Substitutions in a minibinder against thioredoxin reductase

The target was thioredoxin reductase from Cyanidiaceae.

Target sequence: MGRSSLDGEAEKQVKSALEERGVVVVFSKTYCGFCAAVKRLFERLGIPYKALELDLLPLGAAMQRVLAGMTGQRTVPSVWVRGQHLGGNDAVQELYRAGRLLPILDAAGIVHG

Starting binder sequence: MSELERQFEAIARGDLARGARILREDDPDEFRADVLDNLKDNMPGADRLSDAEKEALIERAVERVR

Predicted structure:
């Protein structure tokens, strides 16, 4: 049961989380201020989200490596809509400021508001 | 100290304070590196600070959490 076996299980957990519909998926850490900032934005706008706190999950570090391999983003928050990677806090805040976030949620069937 | 440096240090201090248990009990070097990486990726203007400046600001934040 080596590192590659743990990475395989972590990949399954990441992919399973990305199957969620009707919510924004946020890979997060409990201490992270940028994670809190993106959550506050979603809460203010009535956007439903599910946060996976990687610092509390046994495979969290491996899951973070999987996400980095999939996207090039090694950090949290890692924000996903209907399996599409939107980026971190700065990317999501910019999408909102540009008027592009809510149309993305609409296209994904995420009720907000 | 510049506004950019002040913002960087304040965000770092917040993260470190919220994870202070990790600093005492787990791998403090890995935790510190994670906080630094998140700042690099998520704080607008972080790329205008040198690596040395970022390291110094993180170290100051660690000291102030204690």
């Amino acid at each position: 049961m080596g590192r590659s076996s743990l990475d395989g299980e972590a990949e399954k957990q990441v992919k399973s989380a990305l199957e969620e519909r009707g919510v924004v998926v946020v890979f997060s850490k409990t201490y992270c201020g940028f994670c809190a900032a993106v959550k506050r934005l979603f809460e203010r706008l009535g956007i439903p989200y599910k946060a996976l706190e990687l610092d509390l999950l046994p495979l969290g570090a491996a899951m973070q490596r999987v996400l980095a391999g999939m996207t090039g983003q090694r950090t949290v928050p890692s924000v996903w809509v209907r399996g599409q990677h939107l980026g971190g806090n700065d990317a999501v805040q910019e999408l909102y400021r540009a008027g592009r976030l809510l149309p993305i949620l609409d296209a994904a069937g995420i009720v907000h508001g | 100290m510049s506004e950019l440096e002040r913002q960087f240090e304040a965000i770092a201090r917040g993260d470190l304070a919220r994870g202070a248990r990790i600093l005492r009990e787990d791998d403090p070097d890995e935790f510190r590196a994670d906080v630094l990486d998140n700042l690099k990726d998520n704080m607008p203007g972080a790329d205008r600070l040198s690596d040395a400046e970022k390291e110094a600001l993180i170290e100051r934040a660690v000291e102030r959490v204690r």

All structures and binding outcomes described here were computed predictions, and none was measured experimentally.

1. The first mutant changed binder isoleucine 11 to threonine and arginine 18 to serine, both in the first helix. Ile11 had rested against target Phe34, while Arg18 had lain against target Tyr31 and hydrogen-bonded to its backbone. Predicted binding was reduced, and the starting design remained the parent sequence. Both new residues kept their packing, and binder Asn38 gained contact with target Thr75, but the hydrogen bond disappeared. Serine was probably too short to make it, although Thr11 may also have contributed to the decline.

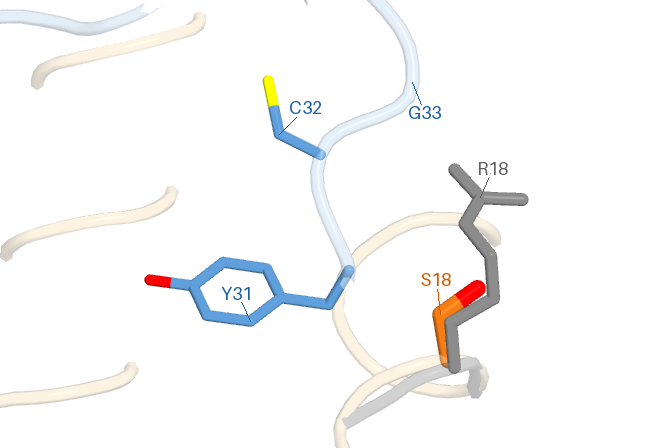
Arginine 18 to serine beside target Tyr31, Cys32 and Gly33, with the old side chain gray, the new one orange and target residues blue. Dashes in these pictures mark polar contacts in a single prediction; the discussion ignores those that don't recur across predictions.

2. Binder arginine 18, the hydrogen-bonding partner of the target Tyr31 backbone, was changed to proline. This mutant came out far behind in the prediction and was discarded. It could not be placed reliably on the target. Proline cannot donate a hydrogen bond and tends to distort helices, so it may have disturbed both the contact and its support.

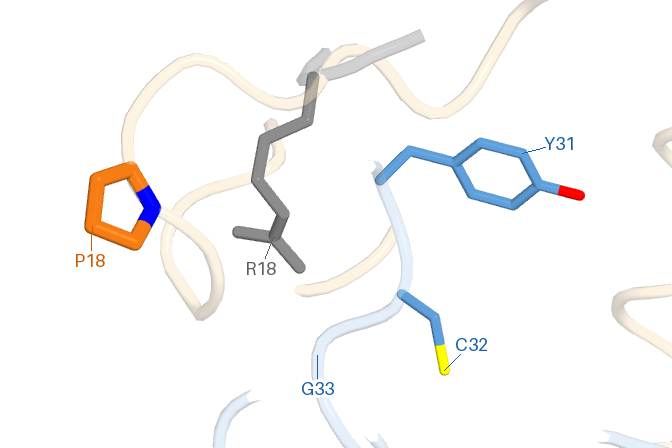
Arginine 18 to proline, superimposed on the parent pose, with target Tyr31, Cys32 and Gly33.

3. Three binder substitutions were combined: aspartate 15 to alanine, arginine 18 to alanine and, in the second helix, phenylalanine 31 to tryptophan. Asp15 had touched target Cys32 and hydrogen-bonded to the backbone of target Gly33, while the other two had contacted target Tyr31. The modelled interface deteriorated sharply, and the parent sequence was kept. No dependable binding arrangement emerged. Removing two hydrogen-bonding side chains while enlarging a ring could account for this, but the effects were not separable.

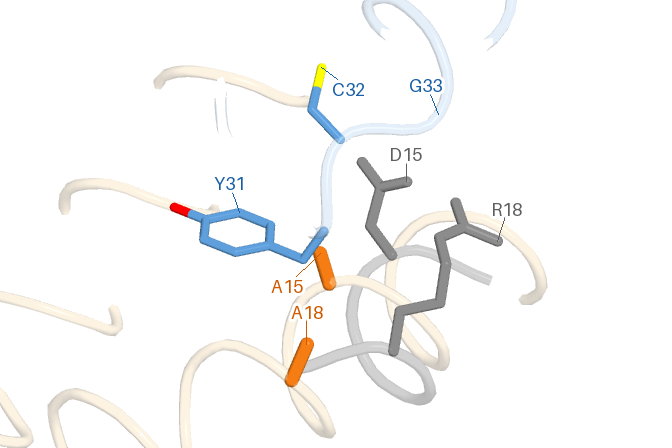
Arginine 18 to alanine and aspartate 15 to alanine, near target Tyr31, Cys32 and Gly33.

4. In the binder's second helix, aspartate 37 was changed to tyrosine and leucine 39 to valine. Asp37 had grazed target Thr75, and Leu39 had packed against target Phe34. Predicted binding was improved, and this mutant became the parent sequence. Tyr37 lightly touched target Arg74 and Thr75, while Val39 only brushed target Phe34. Binder Asn38 settled against target Thr75, and binder Asn42 lost its hydrogen bond to the backbone of target Asn89. The tyrosine ring may have covered the target loop better, but these mixed changes did not clearly explain the gain or single out either substitution.

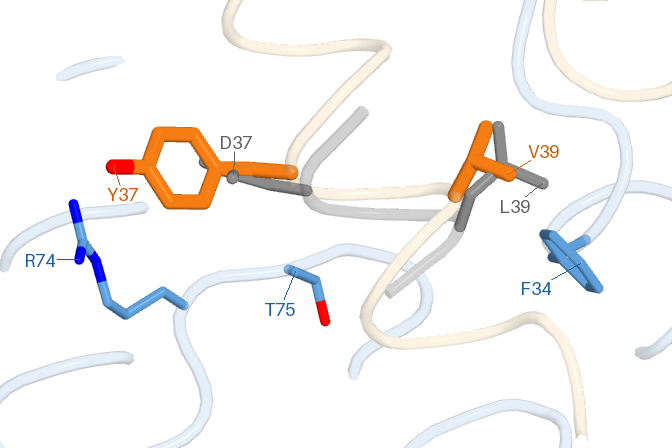
Aspartate 37 to tyrosine and leucine 39 to valine, with target Phe34, Arg74 and Thr75.

5. The next mutant changed binder arginine 18 to glutamine, replacing a residue that both packed against target Tyr31 and bonded to its backbone. The substitution was predicted to impair binding severely and was not retained. Gln18 preserved the packing but not the hydrogen bond. Glutamine can donate such bonds, which suggested that this site depended on the longer reach or positive charge of arginine.

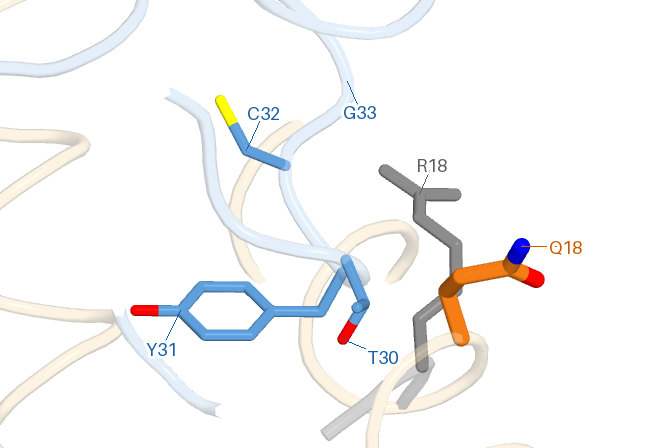
Arginine 18 to glutamine, alongside target Thr30, Tyr31, Cys32 and Gly33.

6. Binder tyrosine 37 was changed to phenylalanine, and aspartate 41 to proline. Tyr37 had skimmed target Arg74 and Thr75, whereas Asp41 had held target Thr75 through packing and a hydrogen bond. Predicted binding fell steeply, leaving the parent sequence in place. The mutant's position on the target was uncertain. Proline lacks the hydrogen-bonding carboxylate and may have distorted the second helix, though the loss of the tyrosine hydroxyl was not examined alone.

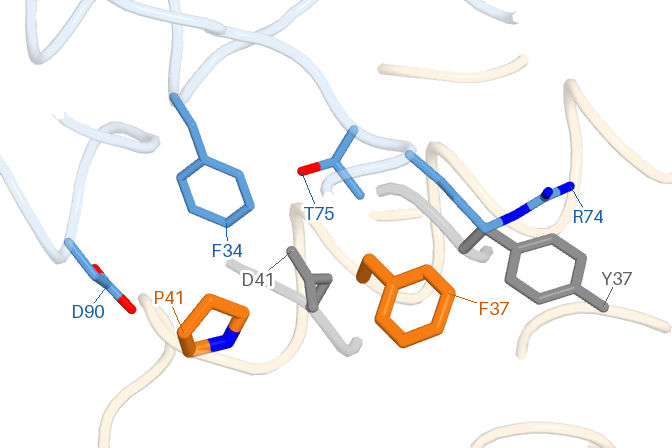
Tyrosine 37 to phenylalanine and aspartate 41 to proline, with target Phe34, Arg74, Thr75 and Asp90.

7. This mutant changed binder isoleucine 22 to valine, valine 39 to threonine and aspartate 41 to tyrosine. Ile22, in the first helix, had leaned on target Tyr31, Val39 had brushed target Phe34, and Asp41 had hydrogen-bonded to target Thr75. The prediction put the combination far behind, and it was dropped. Val22 only grazed target Thr30 and Asp55, Thr39 had no persistent partner, and Tyr41 made marginal contact with target Thr75 and Asp90. Losing packing and a hydrogen bond at separate sites probably loosened the interface.

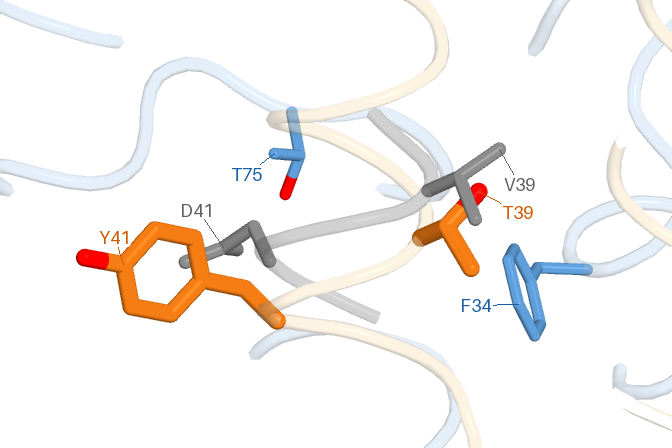
Aspartate 41 to tyrosine and valine 39 to threonine, near target Phe34 and Thr75.

8. Two neighbours in the binder's second helix were replaced, aspartate 34 to tyrosine and valine 35 to phenylalanine. Asp34 had formed a salt bridge with target Lys29 and a hydrogen bond with target Tyr31, which Val35 had scarcely reached. The modelled interface deteriorated greatly, so neither substitution was kept. No trustworthy placement was obtained. Tyrosine could not supply the negative charge, and two added rings may have crowded target Tyr31.

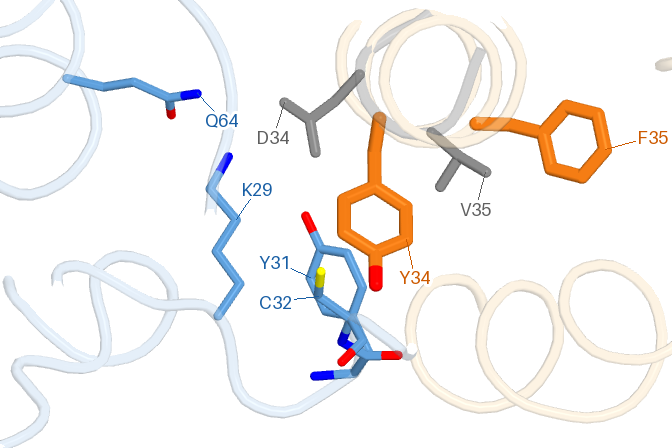
Aspartate 34 to tyrosine and valine 35 to phenylalanine, superimposed on the parent pose, with target Lys29, Tyr31, Cys32 and Gln64.

9. Binder phenylalanine 31, whose ring had rested on target Tyr31, was changed to tyrosine. Predicted binding was strongly reduced, and the parent sequence stood. The new ring made only slight contact with target Tyr31, and binder Asp41 lost its hydrogen bond to target Thr75. The added hydroxyl may have been difficult to accommodate, shifting the second helix enough to affect a distant contact.

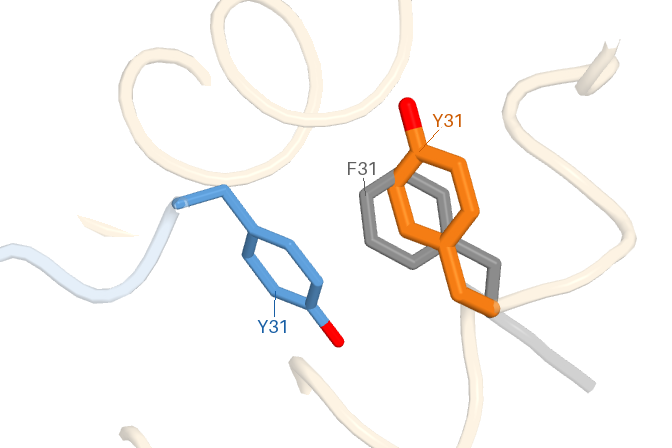
Binder phenylalanine 31 to tyrosine, beside target Tyr31.

10. Binder aspartate 34 was changed to serine, aspartate 41 to tyrosine and asparagine 42 to aspartate. Asp34 had engaged target Lys29 and Tyr31, and Asp41 target Thr75. Asn42 had lain against target Phe34 and hydrogen-bonded to the backbone of target Val76. Together the substitutions were predicted to impair binding greatly, and they were set aside. The complex was too uncertain for contacts to be assigned. Several polar interactions were probably compromised, since serine lacks the charge for a salt bridge and aspartate lacks asparagine's donor group.

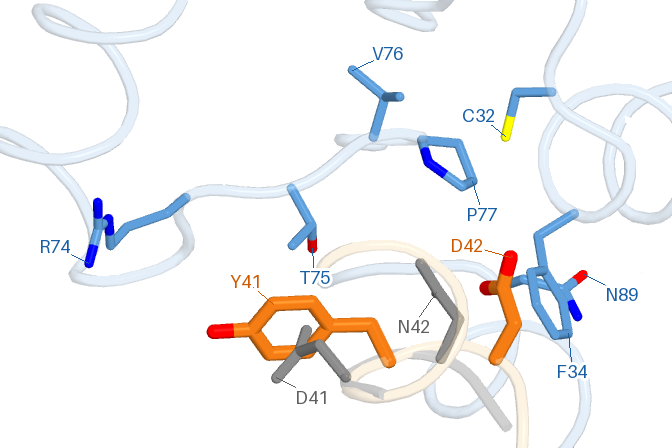
Asparagine 42 to aspartate and aspartate 41 to tyrosine, superimposed on the parent pose, with target residues including Phe34, Thr75, Val76 and Asn89.

11. Binder isoleucine 22, which had packed against target Tyr31, was changed to leucine. The mutant came out ahead in the prediction and became the parent sequence. Leu22 met the same target residue, with no new partners to explain the gain. Leucine branches farther from the backbone and generally suits helices better, so it may have fitted the ring more comfortably or steadied the first helix.

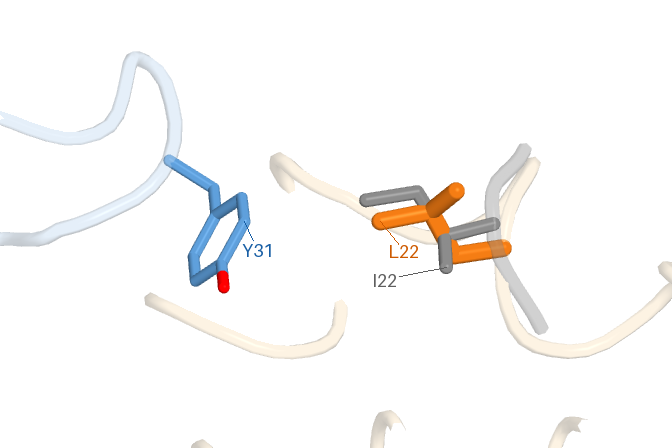
Isoleucine 22 to leucine, beside target Tyr31.

12. Binder arginine 18 to glutamine was then paired with phenylalanine 31 to tyrosine. Both original residues had contacted target Tyr31, with Arg18 also bonding to its backbone. A large reduction in predicted binding followed, and the pair was rejected. Both replacements still packed against target Tyr31, but the backbone hydrogen bond was absent. As each substitution had also fared poorly alone, simply maintaining contact with this ring appeared insufficient.

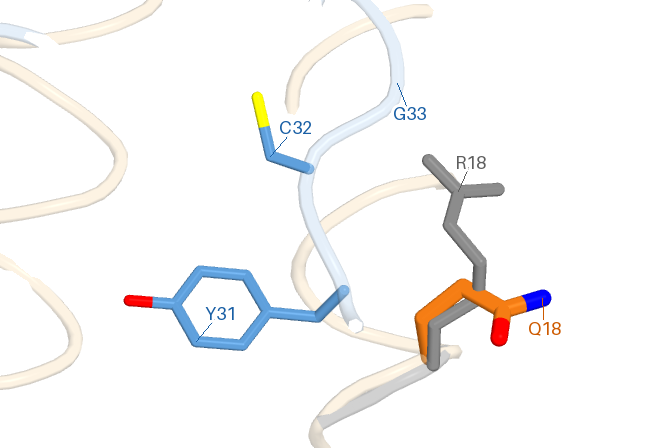
Arginine 18 to glutamine, with target Tyr31, Cys32 and Gly33.

13. Another mutant changed binder arginine 18 to isoleucine, phenylalanine 31 to isoleucine and methionine 43 to phenylalanine. The first two had contacted target Tyr31, while Met43, in a loop, had lightly touched target Phe34. The modelled interface deteriorated markedly, and the parent sequence was retained. The binder had no reliable orientation on the target. Hydrophobic replacements apparently could not make up for the arginine's hydrogen bond and the aromatic ring at position 31, although the contribution of Phe43 remained unknown.

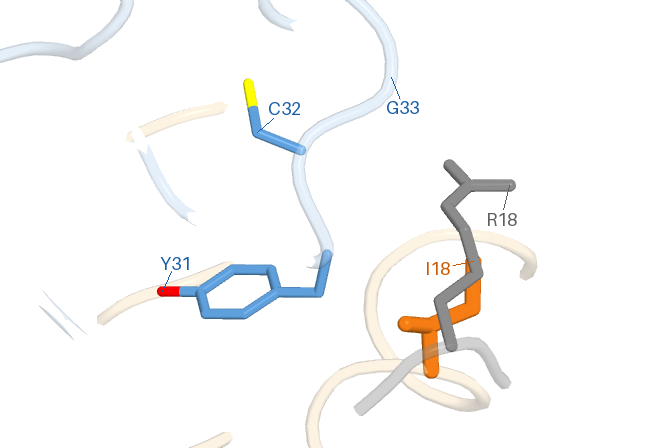
Arginine 18 to isoleucine, near target Tyr31, Cys32 and Gly33.

14. Binder proline 44 was changed to aspartate in a loop, together with lysine 54 to alanine and arginine 64 to alanine in the third helix. None had made sustained contact with the target. The combination was predicted to improve binding, and all three substitutions entered the parent sequence. The new residues also lacked steady target partners, so contacts did not explain the result. Altered loop geometry, helix stability or net charge may have contributed.

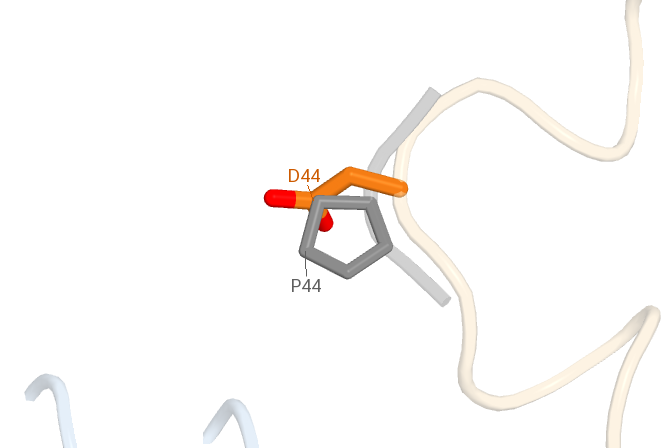
Proline 44 to aspartate, with no target residue near enough to be shown.

15. Binder glycine 19 was changed to phenylalanine and aspartate 34 to isoleucine. Gly19, in the first helix, had just reached target Tyr31, while Asp34 had hydrogen-bonded to that residue and paired with target Lys29. This mutant fell far behind in the prediction and was not carried forward. Its binding geometry could not be established. Isoleucine could make neither polar interaction, and a phenyl ring in place of glycine may have intruded on the space for target Tyr31.

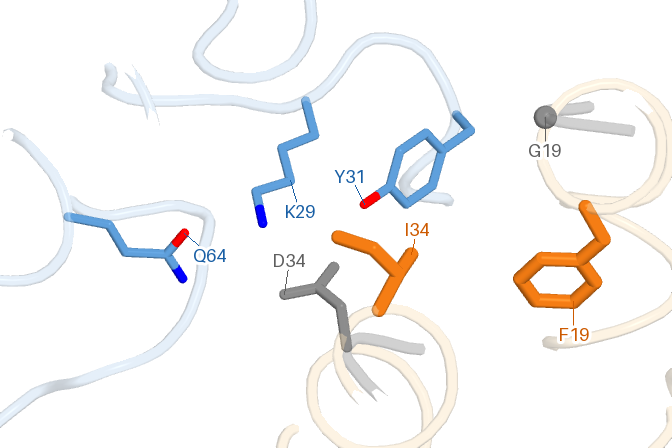
Aspartate 34 to isoleucine and glycine 19 to phenylalanine, superimposed on the parent pose, with target Lys29, Tyr31 and Gln64.

16. Binder arginine 18, still packed against target Tyr31 and bonded to its backbone, was changed to alanine alone. Predicted binding was reduced, and arginine was kept. Ala18 retained the packing without the hydrogen bond, and binder Asp15 regained contact with target Cys32. The missing bond was again a likely cause, though it did not explain why alanine cost less than glutamine had in an earlier parent sequence.

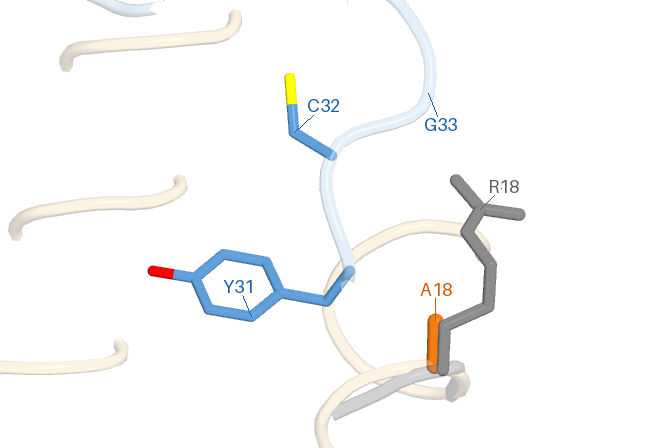
Arginine 18 to alanine, beside target Tyr31, Cys32 and Gly33.

The best design was mutant 14, which came out far ahead of the starting binder in the prediction and had a confidently modelled interface. It carried isoleucine 22 to leucine, aspartate 37 to tyrosine, leucine 39 to valine, proline 44 to aspartate, lysine 54 to alanine and arginine 64 to alanine.

Final binder sequence: MSELERQFEAIARGDLARGARLLREDDPDEFRADVLYNVKDNMDGADRLSDAEAEALIERAVEAVR

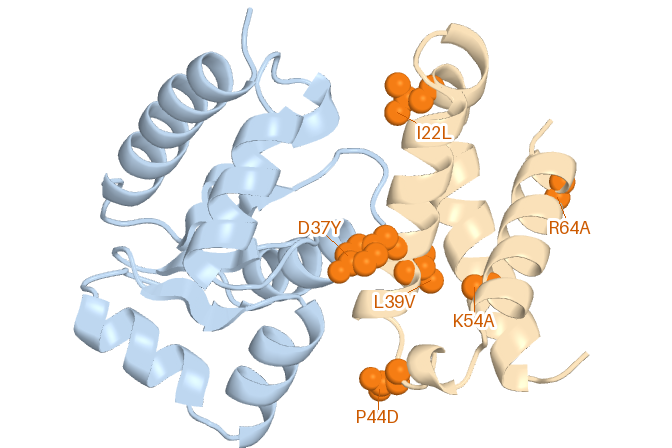
The whole final complex, with the target pale blue, the binder pale orange and side chains that differ from the start as orange spheres.

The predictions favored a binder that surrounded target Tyr31 with arginine at position 18, leucine at 22, phenylalanine at 31 and aspartate at 34. Leucine and phenylalanine supplied nonpolar packing, arginine reached the target backbone, and aspartate hydrogen-bonded to the tyrosine while pairing with target Lys29. Nearby, binder Asp15 bonded to the backbone of target Gly33, and the hydrophobic binder Ile11 rested on target Phe34.

Along the target loop from Arg74 to Val76, the favored design combined an aromatic ring with short polar side chains. Binder Tyr37 packed against target Arg74 and Thr75, binder Asp41 hydrogen-bonded to target Thr75, and binder Asn38 and Asn42 bonded to the backbone of target Val76.

Single substitutions supported the preferences at binder positions 18, 22 and 31, whereas the others rested on combined changes or modelled contacts. The predictions argued most directly against replacing binder Arg18 or adding a hydroxyl to binder Phe31. They also disfavored mutants that put proline in the contacting helices, removed binder Asp34 or Asp41, or added bulky rings around target Tyr31.